# Designing an antibody against ribosomal protein uL24

A lysine on a cysteine-bearing loop stands out at this site on bacterial large ribosomal subunit protein uL24. The binder is an antibody Fv. All structures and binding effects here are computed estimates that experiments would have to confirm.

Target: MGMRIKKDDTVKVISGEYKGKIGKVLKTLPKEGKVIIEGVNFTKRHQRPTNQYREGGIIEREAPIYACKVMVVCPNCDKPTRVGHKKLESGEKVRVCKKCGEIIDKV

Starting design: VH: EVKLEESGGGLVQPGGSMKLSCAASGFTFSEVEMDWVRQSPEKGLEWVAEIDDKEMNYAIHYAESVKGRFTVSRDDSKSSVYLQMNSLRAEDTGIYYCSGRSGYYWGQGTLVTVSA VL: QVVLTQSPGIMSASPGEKVTITCSASSSIRVLYWFQQKPGTSPKLWIYSVSKLASGVPARFRGSGSGTSYSLTISRMEAEDAATYYCQQPSETSSTFGGGTKLEIK

Computed backbone of the complex, before any changes:
């Protein structure tokens, strides 16, 4: 089980409240089918006082959004794309851009 | 062998209309985004329009210079893409190329001349 | 809209000379393509993703750059390299091309 979206991908939000936003994937949550994208879906969170955060207060953090709401932006053609897969001669499986046909992953 | 062949160009008066066609072969057409790109001595290469594949719901984008006047469409059953050009202007004169797969595929072009 | 400005517009080079063609973007971009076009023919994808050579492109060609500044370099000019070269930023909504650089052989 692998998500089509990986950490450090550039992605574009294609539906919902944040449609059109582009950002870097900070984290994937494969079991939930969600991703966290830099600069997208900020929510306020209460930080209770602890030894590490003595003041506490309200902070903002990017919250997860469903992976089905985003597309990978291909690093080769700079377009939102669906991803395919192929196996290199080395045996390594990599993602490919369905628009331009080039490998998306760093090899 | 990938092949793109444009047709439908010719001479037209300002304000007139013209429809270009591009017939494709050698690849699975329904899985490839298609573009129109034009070329003139004054402006060089200029992207005109894009129409995406079926999986992208045939999403369409236009250059600002043609928006509202040009309509791109495709027919996957005929492996063809079209450009309907209305309200033509002298600055629309040029060679119109059909292009696909983000610039990997190009046709030979068809000449459109808009002149009184 | 990203404006791509190529320099020079036209140049000549003798066989064996190093050639450098530049492409400046009005704002930072992530990806740049280069196309080669000879008279009477369609453009050909020559360099993609800034620095990757398209199939069949001689190893004497090199692409480089980042942000707003990009270049195409030919380490040793050959007669067959005479052509017009265009840079392109391949955006989904407003793809743009540079004005072209005509490269002639002396």
């Amino acid at each position: 089980m692998g998500m089509r979206i990986k950490k450090d991908d550039t992605v574009k939000v294609i539906s919902g409240e944040y449609k059109g936003k582009i950002g870097k994937v900070l984290k994937t949550l494969p079991k939930e089918g969600k991703v966290i994208i830099e600069g997208v879906n900020f929510t306020k969170r209460h930080q209770r006082p602890t030894n590490q955060y003595r003041e506490g207060g309200i902070i903002e953090r990017e919250a997860p959004i469903y992976a089905c709401k985003v597309m990978v932006v291909c690093p080769n053609c700079d377009k939102p794309t669906r991803v395919g897969h192929k196996k290199l001669e080395s045996g390594e499986k990599v993602r490919v851009c369905k628009k331009c046909g080039e490998i998306i992953d760093k090899v | 062998e990938v092949k793109l062949e444009e047709s439908g160009g010719g001479l037209v008066q300002p304000g007139g209309s013209m429809k270009l066609s591009c017939a494709a072969s050698g690849f699975t057409f329904s899985e490839v985004e298609m573009d129109w790109v034009r070329q003139s001595p004054e402006k060089g290469l200029e992207w005109v329009a894009e129409i995406d594949d079926k999986e992208m719901n045939y999403a369409i984008h236009y250059a600002e210079s043609v928006k509202g006047r040009f309509t791109v469409s495709r027919d996957d059953s005929k492996s063809s893409v079209y450009l309907q050009m209305n309200s033509l202007r002298a600055e629309d004169t040029g060679i119109y190329y059909c292009s696909g797969r983000s610039g990997y595929y190009w046709g030979q072009g068809t000449l459109v001349t808009v002149s009184a | 809209q990203v404006v791509l400005t190529q320099s020079p517009g036209i140049m000549s080079a003798s066989p064996g000379e190093k050639v450098t063609i530049t492409c400046s973007a009005s704002s930072s971009i992530r990806v740049l393509y280069w196309f080669q076009q000879k008279p009477g023919t369609s453009p050909k994808l020559w360099i993609y993703s800034v620095s990757k050579l398209a199939s069949g492109v001689p190893a004497r060609f090199r692409g480089s750059g980042s942000g707003t500044s990009y270049s195409l370099t030919i380490s040793r000019m050959e007669a067959e390299d005479a052509a017009t070269y265009y840079c392109q930023q391949p955006s989904e909504t407003s793809s743009t091309f540079g004005g072209g650089t005509k490269l002639e052989i002396k």

Numbering is sequential along each chain. Binder residues are marked heavy or light; all others are the target's. Initially, that lysine, K79, pairs with heavy E33 and heavy E50. Each trial modifies the incumbent, the best design so far.

## Trial 1: heavy D35->T/S102->T

Problem: What does heavy D35->T/S102->T do?

Solution: The variant is predicted to bind better and becomes the incumbent. In CDR-H3, heavy T102 rests against C77, K79, K99 and C100, which serine only grazed. Heavy T35 gives up a marginal contact with K79. The added methyl at heavy 102 may improve the fit, though neither substitution is tested alone.

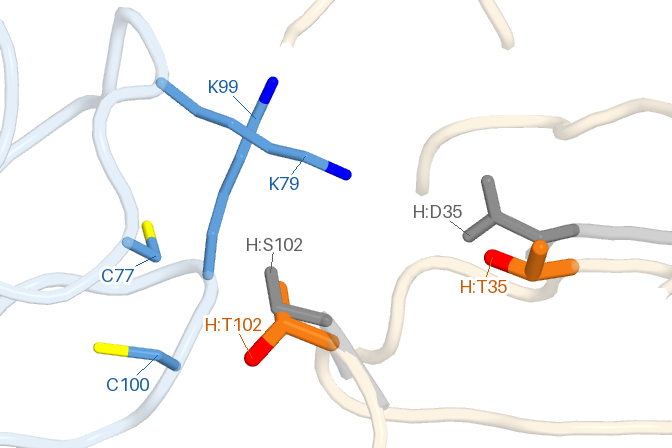
Heavy S102->T/D35->T with C77, K79, K99 and C100; old side chains are gray, new ones orange and target residues blue. These views use one predicted model apiece and draw its polar contacts as dashes; some don't hold up in repeat predictions, and the text doesn't count them.

## Trial 2: heavy E33->I/T102->N

Problem: How does heavy E33->I/T102->N compare?

Solution: Predicted binding is worse. In CDR-H1, heavy I33 still touches K79 but cannot replace glutamate's salt bridges to K79 and K99. Heavy N102 loses contact with K99 and C100. Either loss could matter.

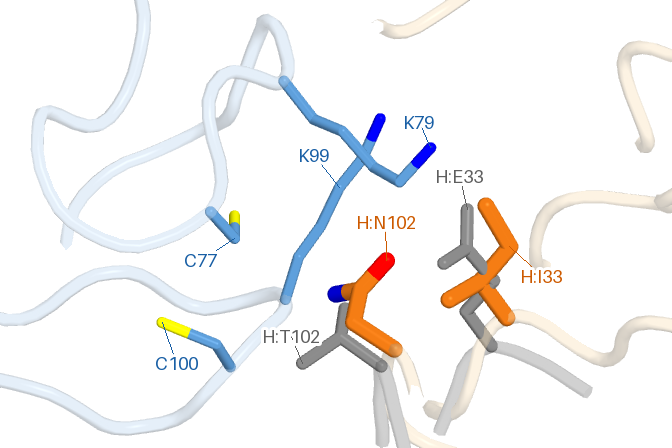
Heavy T102->N/E33->I with C77, K79, K99 and C100.

## Trial 3: light K52->S/E92->P

Problem: What follows from light K52->S/E92->P?

Solution: This pair is predicted to bind worse. The short light S52 drops CDR-L2's lysine hydrogen bond to N76. In CDR-L3, light P92 stays against P80 but loses the K12 salt bridge, and may also constrain the loop.

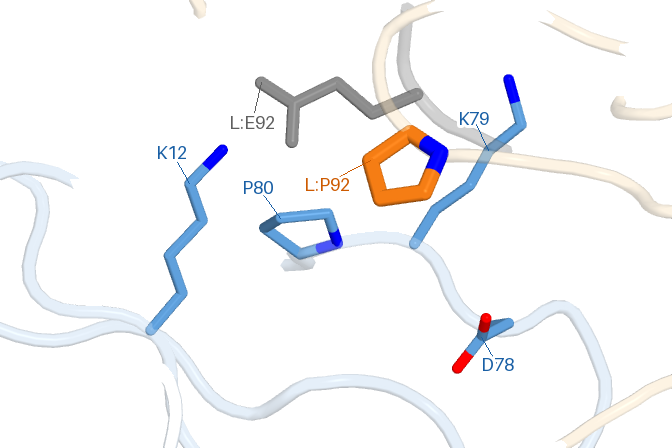
Light E92->P with K12, D78, K79 and P80.

## Trial 4: heavy E55->S, light E92->G

Problem: What happens with heavy E55->S and light E92->G?

Solution: Predicted binding is about the same, so the incumbent stays. In CDR-H2, heavy S55 still touches R82 but loses a backbone hydrogen bond to it and a salt bridge to K98. Light G92 gives up K12 and P80. The contacts do not explain this tolerance.

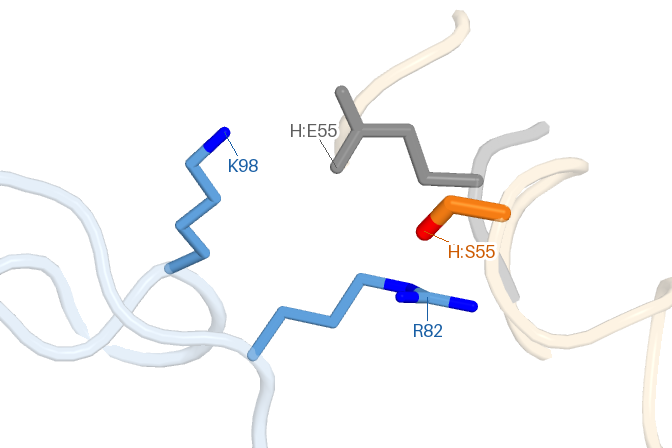
Heavy E55->S with R82 and K98.

## Trial 5: heavy M56->D, light V31->T/E92->D

Problem: How does heavy M56->D fare with light V31->T/E92->D?

Solution: The variant is predicted to bind about equally well and is not kept. Heavy D56 trades packing against M71, R82 and K99 for salt bridges to the latter two. Light T31 hydrogen-bonds to the N76 backbone, light D92 retains K12 and P80, and light S91 gains a backbone hydrogen bond to K79. Lost packing may offset the polar gains.

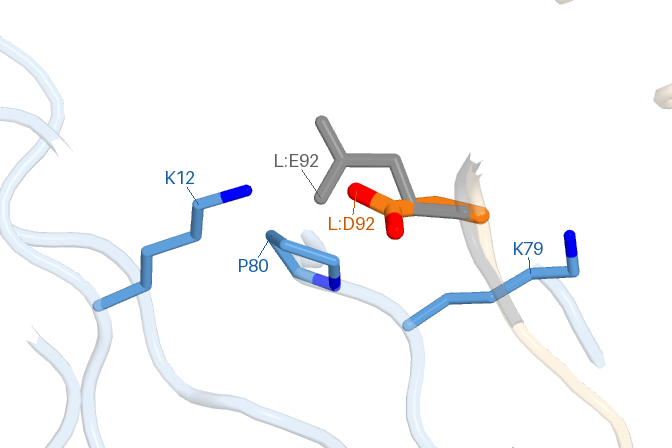
Light E92->D with K12, K79 and P80.

## Trial 6: heavy T102->N, light P90->F

Problem: What is the effect of heavy T102->N with light P90->F?

Solution: The prediction is for worse binding. Heavy N102 hydrogen-bonds to K79 but leaves C77, K99 and C100. Light F90 meets K79, whereas proline lay against C77. Heavy R101 also loses its hydrogen bond to the C100 backbone, and light E92 its P80 contact. Poorer coverage of the cysteines is a plausible cause.

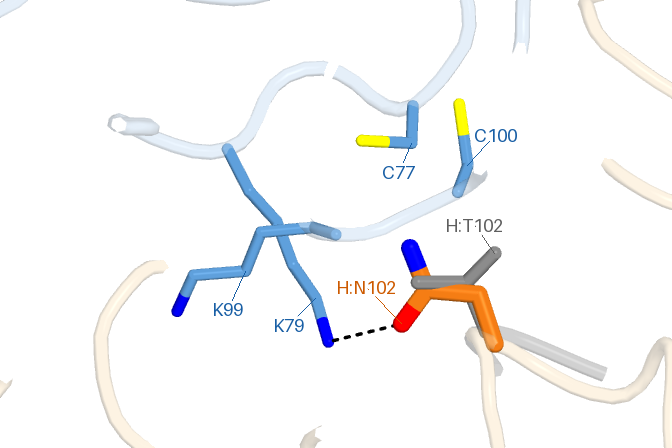
Heavy T102->N with C77, K79, K99 and C100.

## Trial 7: light Y33->F/E92->D

Problem: What does light Y33->F/E92->D change?

Solution: This design is predicted to bind better and takes over as incumbent. In CDR-L1, light F33 keeps its ring against C77 without tyrosine's hydrogen bond to the N76 backbone. The shorter light D92 preserves the K12 salt bridge and P80 contact. Light S91 gains a backbone hydrogen bond to K79, while heavy R101 loses its bond to C100. The contacts leave the improvement unclear.

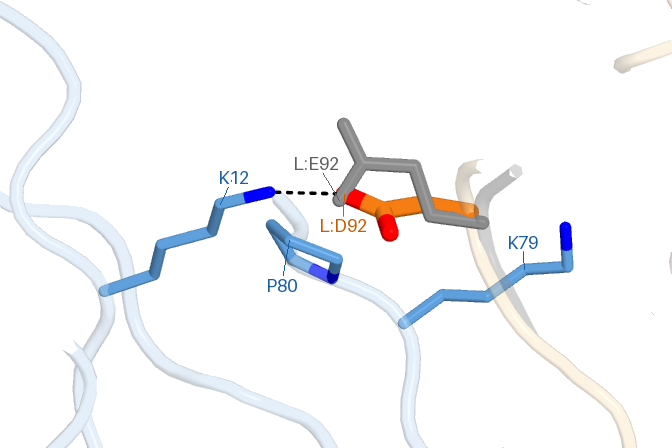
Light E92->D with K12, K79 and P80.

## Trial 8: heavy E33->G/T102->P, light R30->A

Problem: What comes of heavy E33->G/T102->P with light R30->A?

Solution: The result is predicted to bind far worse, and no reliable complex emerges. The substitutions remove the side chains pairing heavy 33 with K79 and K99, and light 30 with D78. Proline may also distort CDR-H3, but new contacts cannot be read.

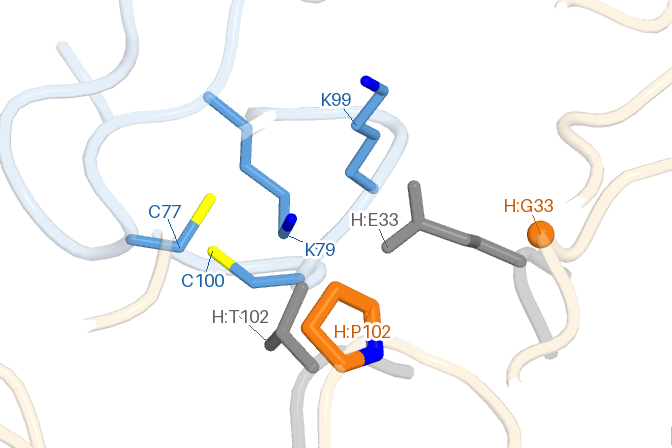
Heavy T102->P/E33->G with C77, K79, K99 and C100.

## Trial 9: heavy T102->R, light Y48->R

Problem: How do heavy T102->R and light Y48->R perform?

Solution: Predicted binding is essentially unchanged, and the incumbent remains. Heavy R102 adds C100 contact and a hydrogen bond to the C77 backbone. In the framework, light R48 replaces a hydrogen bond to E102 with a salt bridge. Heavy D52 and D53 gain salt bridges to K79 and K99, respectively. Arginine's positive charge near K79, and heavy E55's lost hydrogen bond to R82, may cancel these gains.

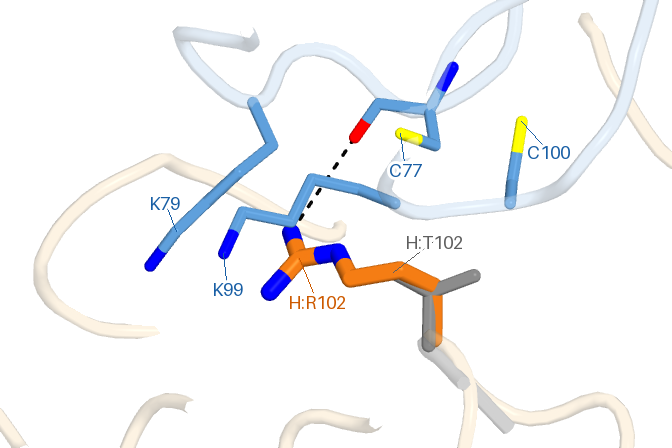
Heavy T102->R with C77, K79, K99 and C100.

## Trial 10: light Y48->W/D92->N

Problem: Where does light Y48->W/D92->N lead?

Solution: It is predicted to bind worse. Light W48 touches N76 and E102 but lacks tyrosine's hydrogen bond to E102. Neutral light N92 keeps P80 and loses the K12 salt bridge. Hydrogen bonds to P75, K79 and R82 also disappear, so the cost may be widely spread.

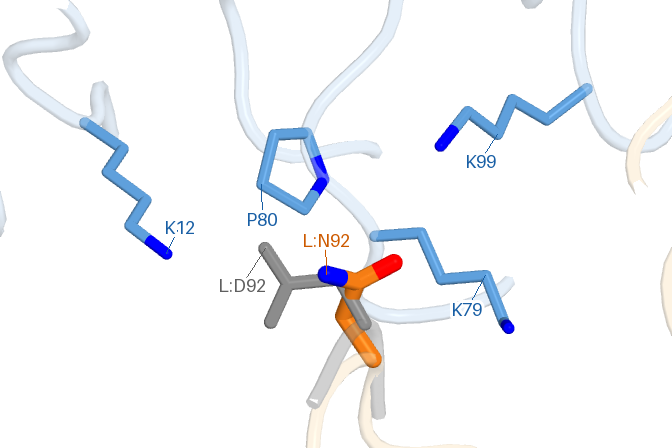
Light D92->N with K12, K79, P80 and K99.

## Trial 11: heavy T102->Y, light Y48->R/T93->Y

Problem: What does heavy T102->Y do alongside light Y48->R/T93->Y?

Solution: Modelled binding is far worse. Heavy Y102 touches K79 and K99 but loses C77, as does light V31. Light R48 pairs with E102, though heavy Y104 loses its packing there. Light 93 makes no lasting contact before or after. A rigid ring may fit heavy 102 poorly, but its effect is not isolated.

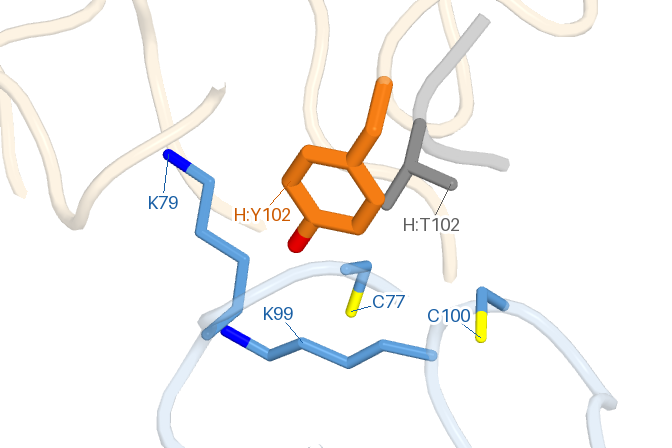
Heavy T102->Y with C77, K79, K99 and C100.

## Trial 12: heavy T102->R, light V31->T/Y48->R

Problem: What results from heavy T102->R with light V31->T/Y48->R?

Solution: The combination is predicted to bind better and becomes the incumbent. The arginines repeat their trial 9 contacts, and light R48 and heavy Y104 now hydrogen-bond to N76. Only light V31->T separates the two trials, so it earns credit in this setting. Valine offered only packing, whereas threonine hydrogen-bonds to the P75 and N76 backbone while still touching D78. Trial 5 suggests that its benefit depends on the accompanying residues.

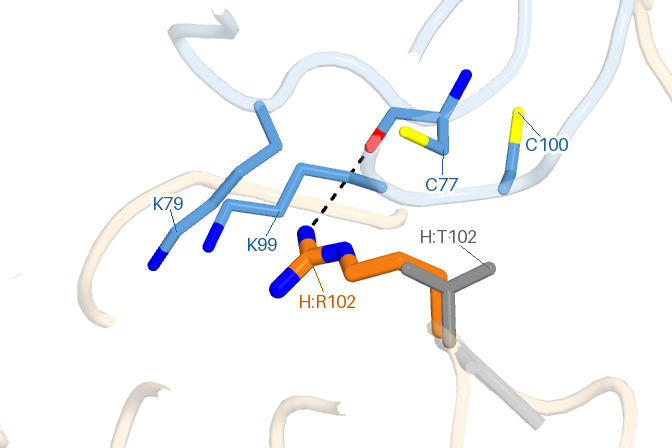
Heavy T102->R with C77, K79, K99 and C100.

## Trial 13: heavy D52->F/Y104->F, light P90->I

Problem: How does heavy D52->F/Y104->F fare with light P90->I?

Solution: This variant is predicted to bind far worse, with its placement uncertain. Phenylalanine can reproduce neither heavy D52's salt bridges to K79 and K99 nor heavy Y104's hydrogen bonds to N76 and E102. Light I90 replaces the proline against C77. Any of these could contribute.

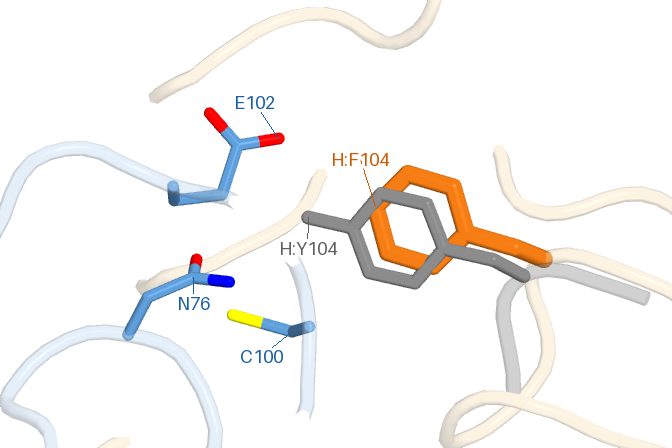
Heavy Y104->F, overlaid on the earlier design's pose, with N76, C100 and E102.

## Trial 14: heavy D52->Y, light P90->V

Problem: What about heavy D52->Y with light P90->V?

Solution: Binding is predicted to be far worse, again without a dependable structure. Heavy Y104 is intact, which points to the acid facing K79 and K99, the proline against C77, or both.

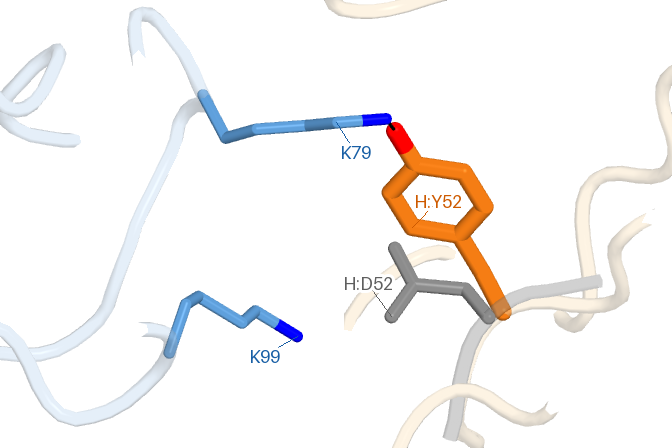
Heavy D52->Y with K79 and K99.

## Trial 15: heavy R102->N, light F33->Y/R48->Y

Problem: What happens with heavy R102->N and light F33->Y/R48->Y?

Solution: The design is predicted to bind far worse. Heavy N102 hydrogen-bonds to K79 but abandons C77, K99 and C100. Light Y33 keeps the ring's contacts, while light Y48 loses the E102 salt bridge and N76 hydrogen bond. Heavy D52 and D53 lose salt bridges too. Both tyrosines served in earlier incumbents, making asparagine a suspect, though an unproven one.

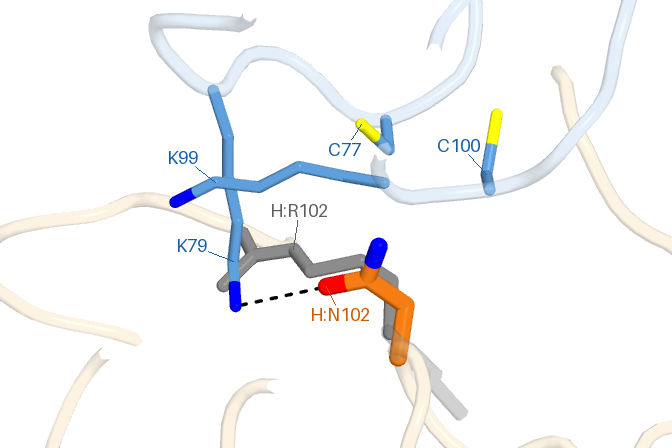
Heavy R102->N with C77, K79, K99 and C100.

## The final design

Trial 12 gives the overall best, carrying heavy D35->T/S102->R and light V31->T/Y33->F/Y48->R/E92->D. It is predicted to bind far better than the start, with moderate confidence in the interface.

Final design: VH: EVKLEESGGGLVQPGGSMKLSCAASGFTFSEVEMTWVRQSPEKGLEWVAEIDDKEMNYAIHYAESVKGRFTVSRDDSKSSVYLQMNSLRAEDTGIYYCSGRRGYYWGQGTLVTVSA VL: QVVLTQSPGIMSASPGEKVTITCSASSSIRTLFWFQQKPGTSPKLWIRSVSKLASGVPARFRGSGSGTSYSLTISRMEAEDAATYYCQQPSDTSSTFGGGTKLEIK

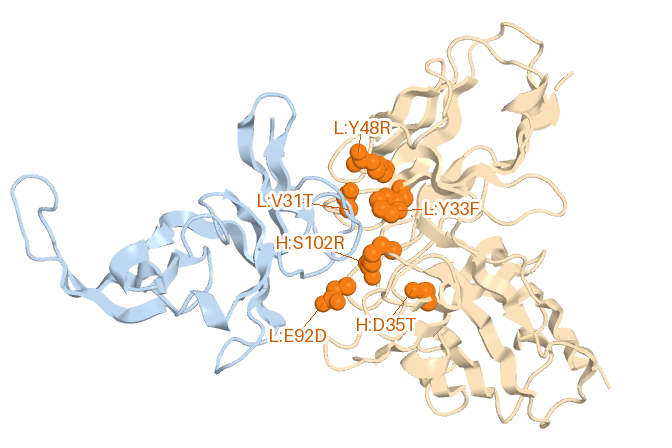
The final complex, with the target pale blue, the binder pale orange and side chains that differ from the start as orange spheres.

## What this target wants

The predictions favor acids around K79 and K99, supplied by heavy E33, E50, D52 and D53. They favor covering C77 and C100 with threonine or arginine at heavy 102, while light F33 and P90 also lie against C77.

Polar partners complete the modelled interface: light T31 for the P75 and N76 backbone, light R48 and heavy Y104 for N76 and E102, and light R30 for D78. Aspartate at light 92 suits K12, although one glycine variant is tolerated.

The predictions disfavor variants that remove the acid at heavy 33 or 52, replace light P90, or put asparagine, proline or tyrosine at heavy 102. All of these come with other substitutions, so the warnings apply most firmly to the combinations tried.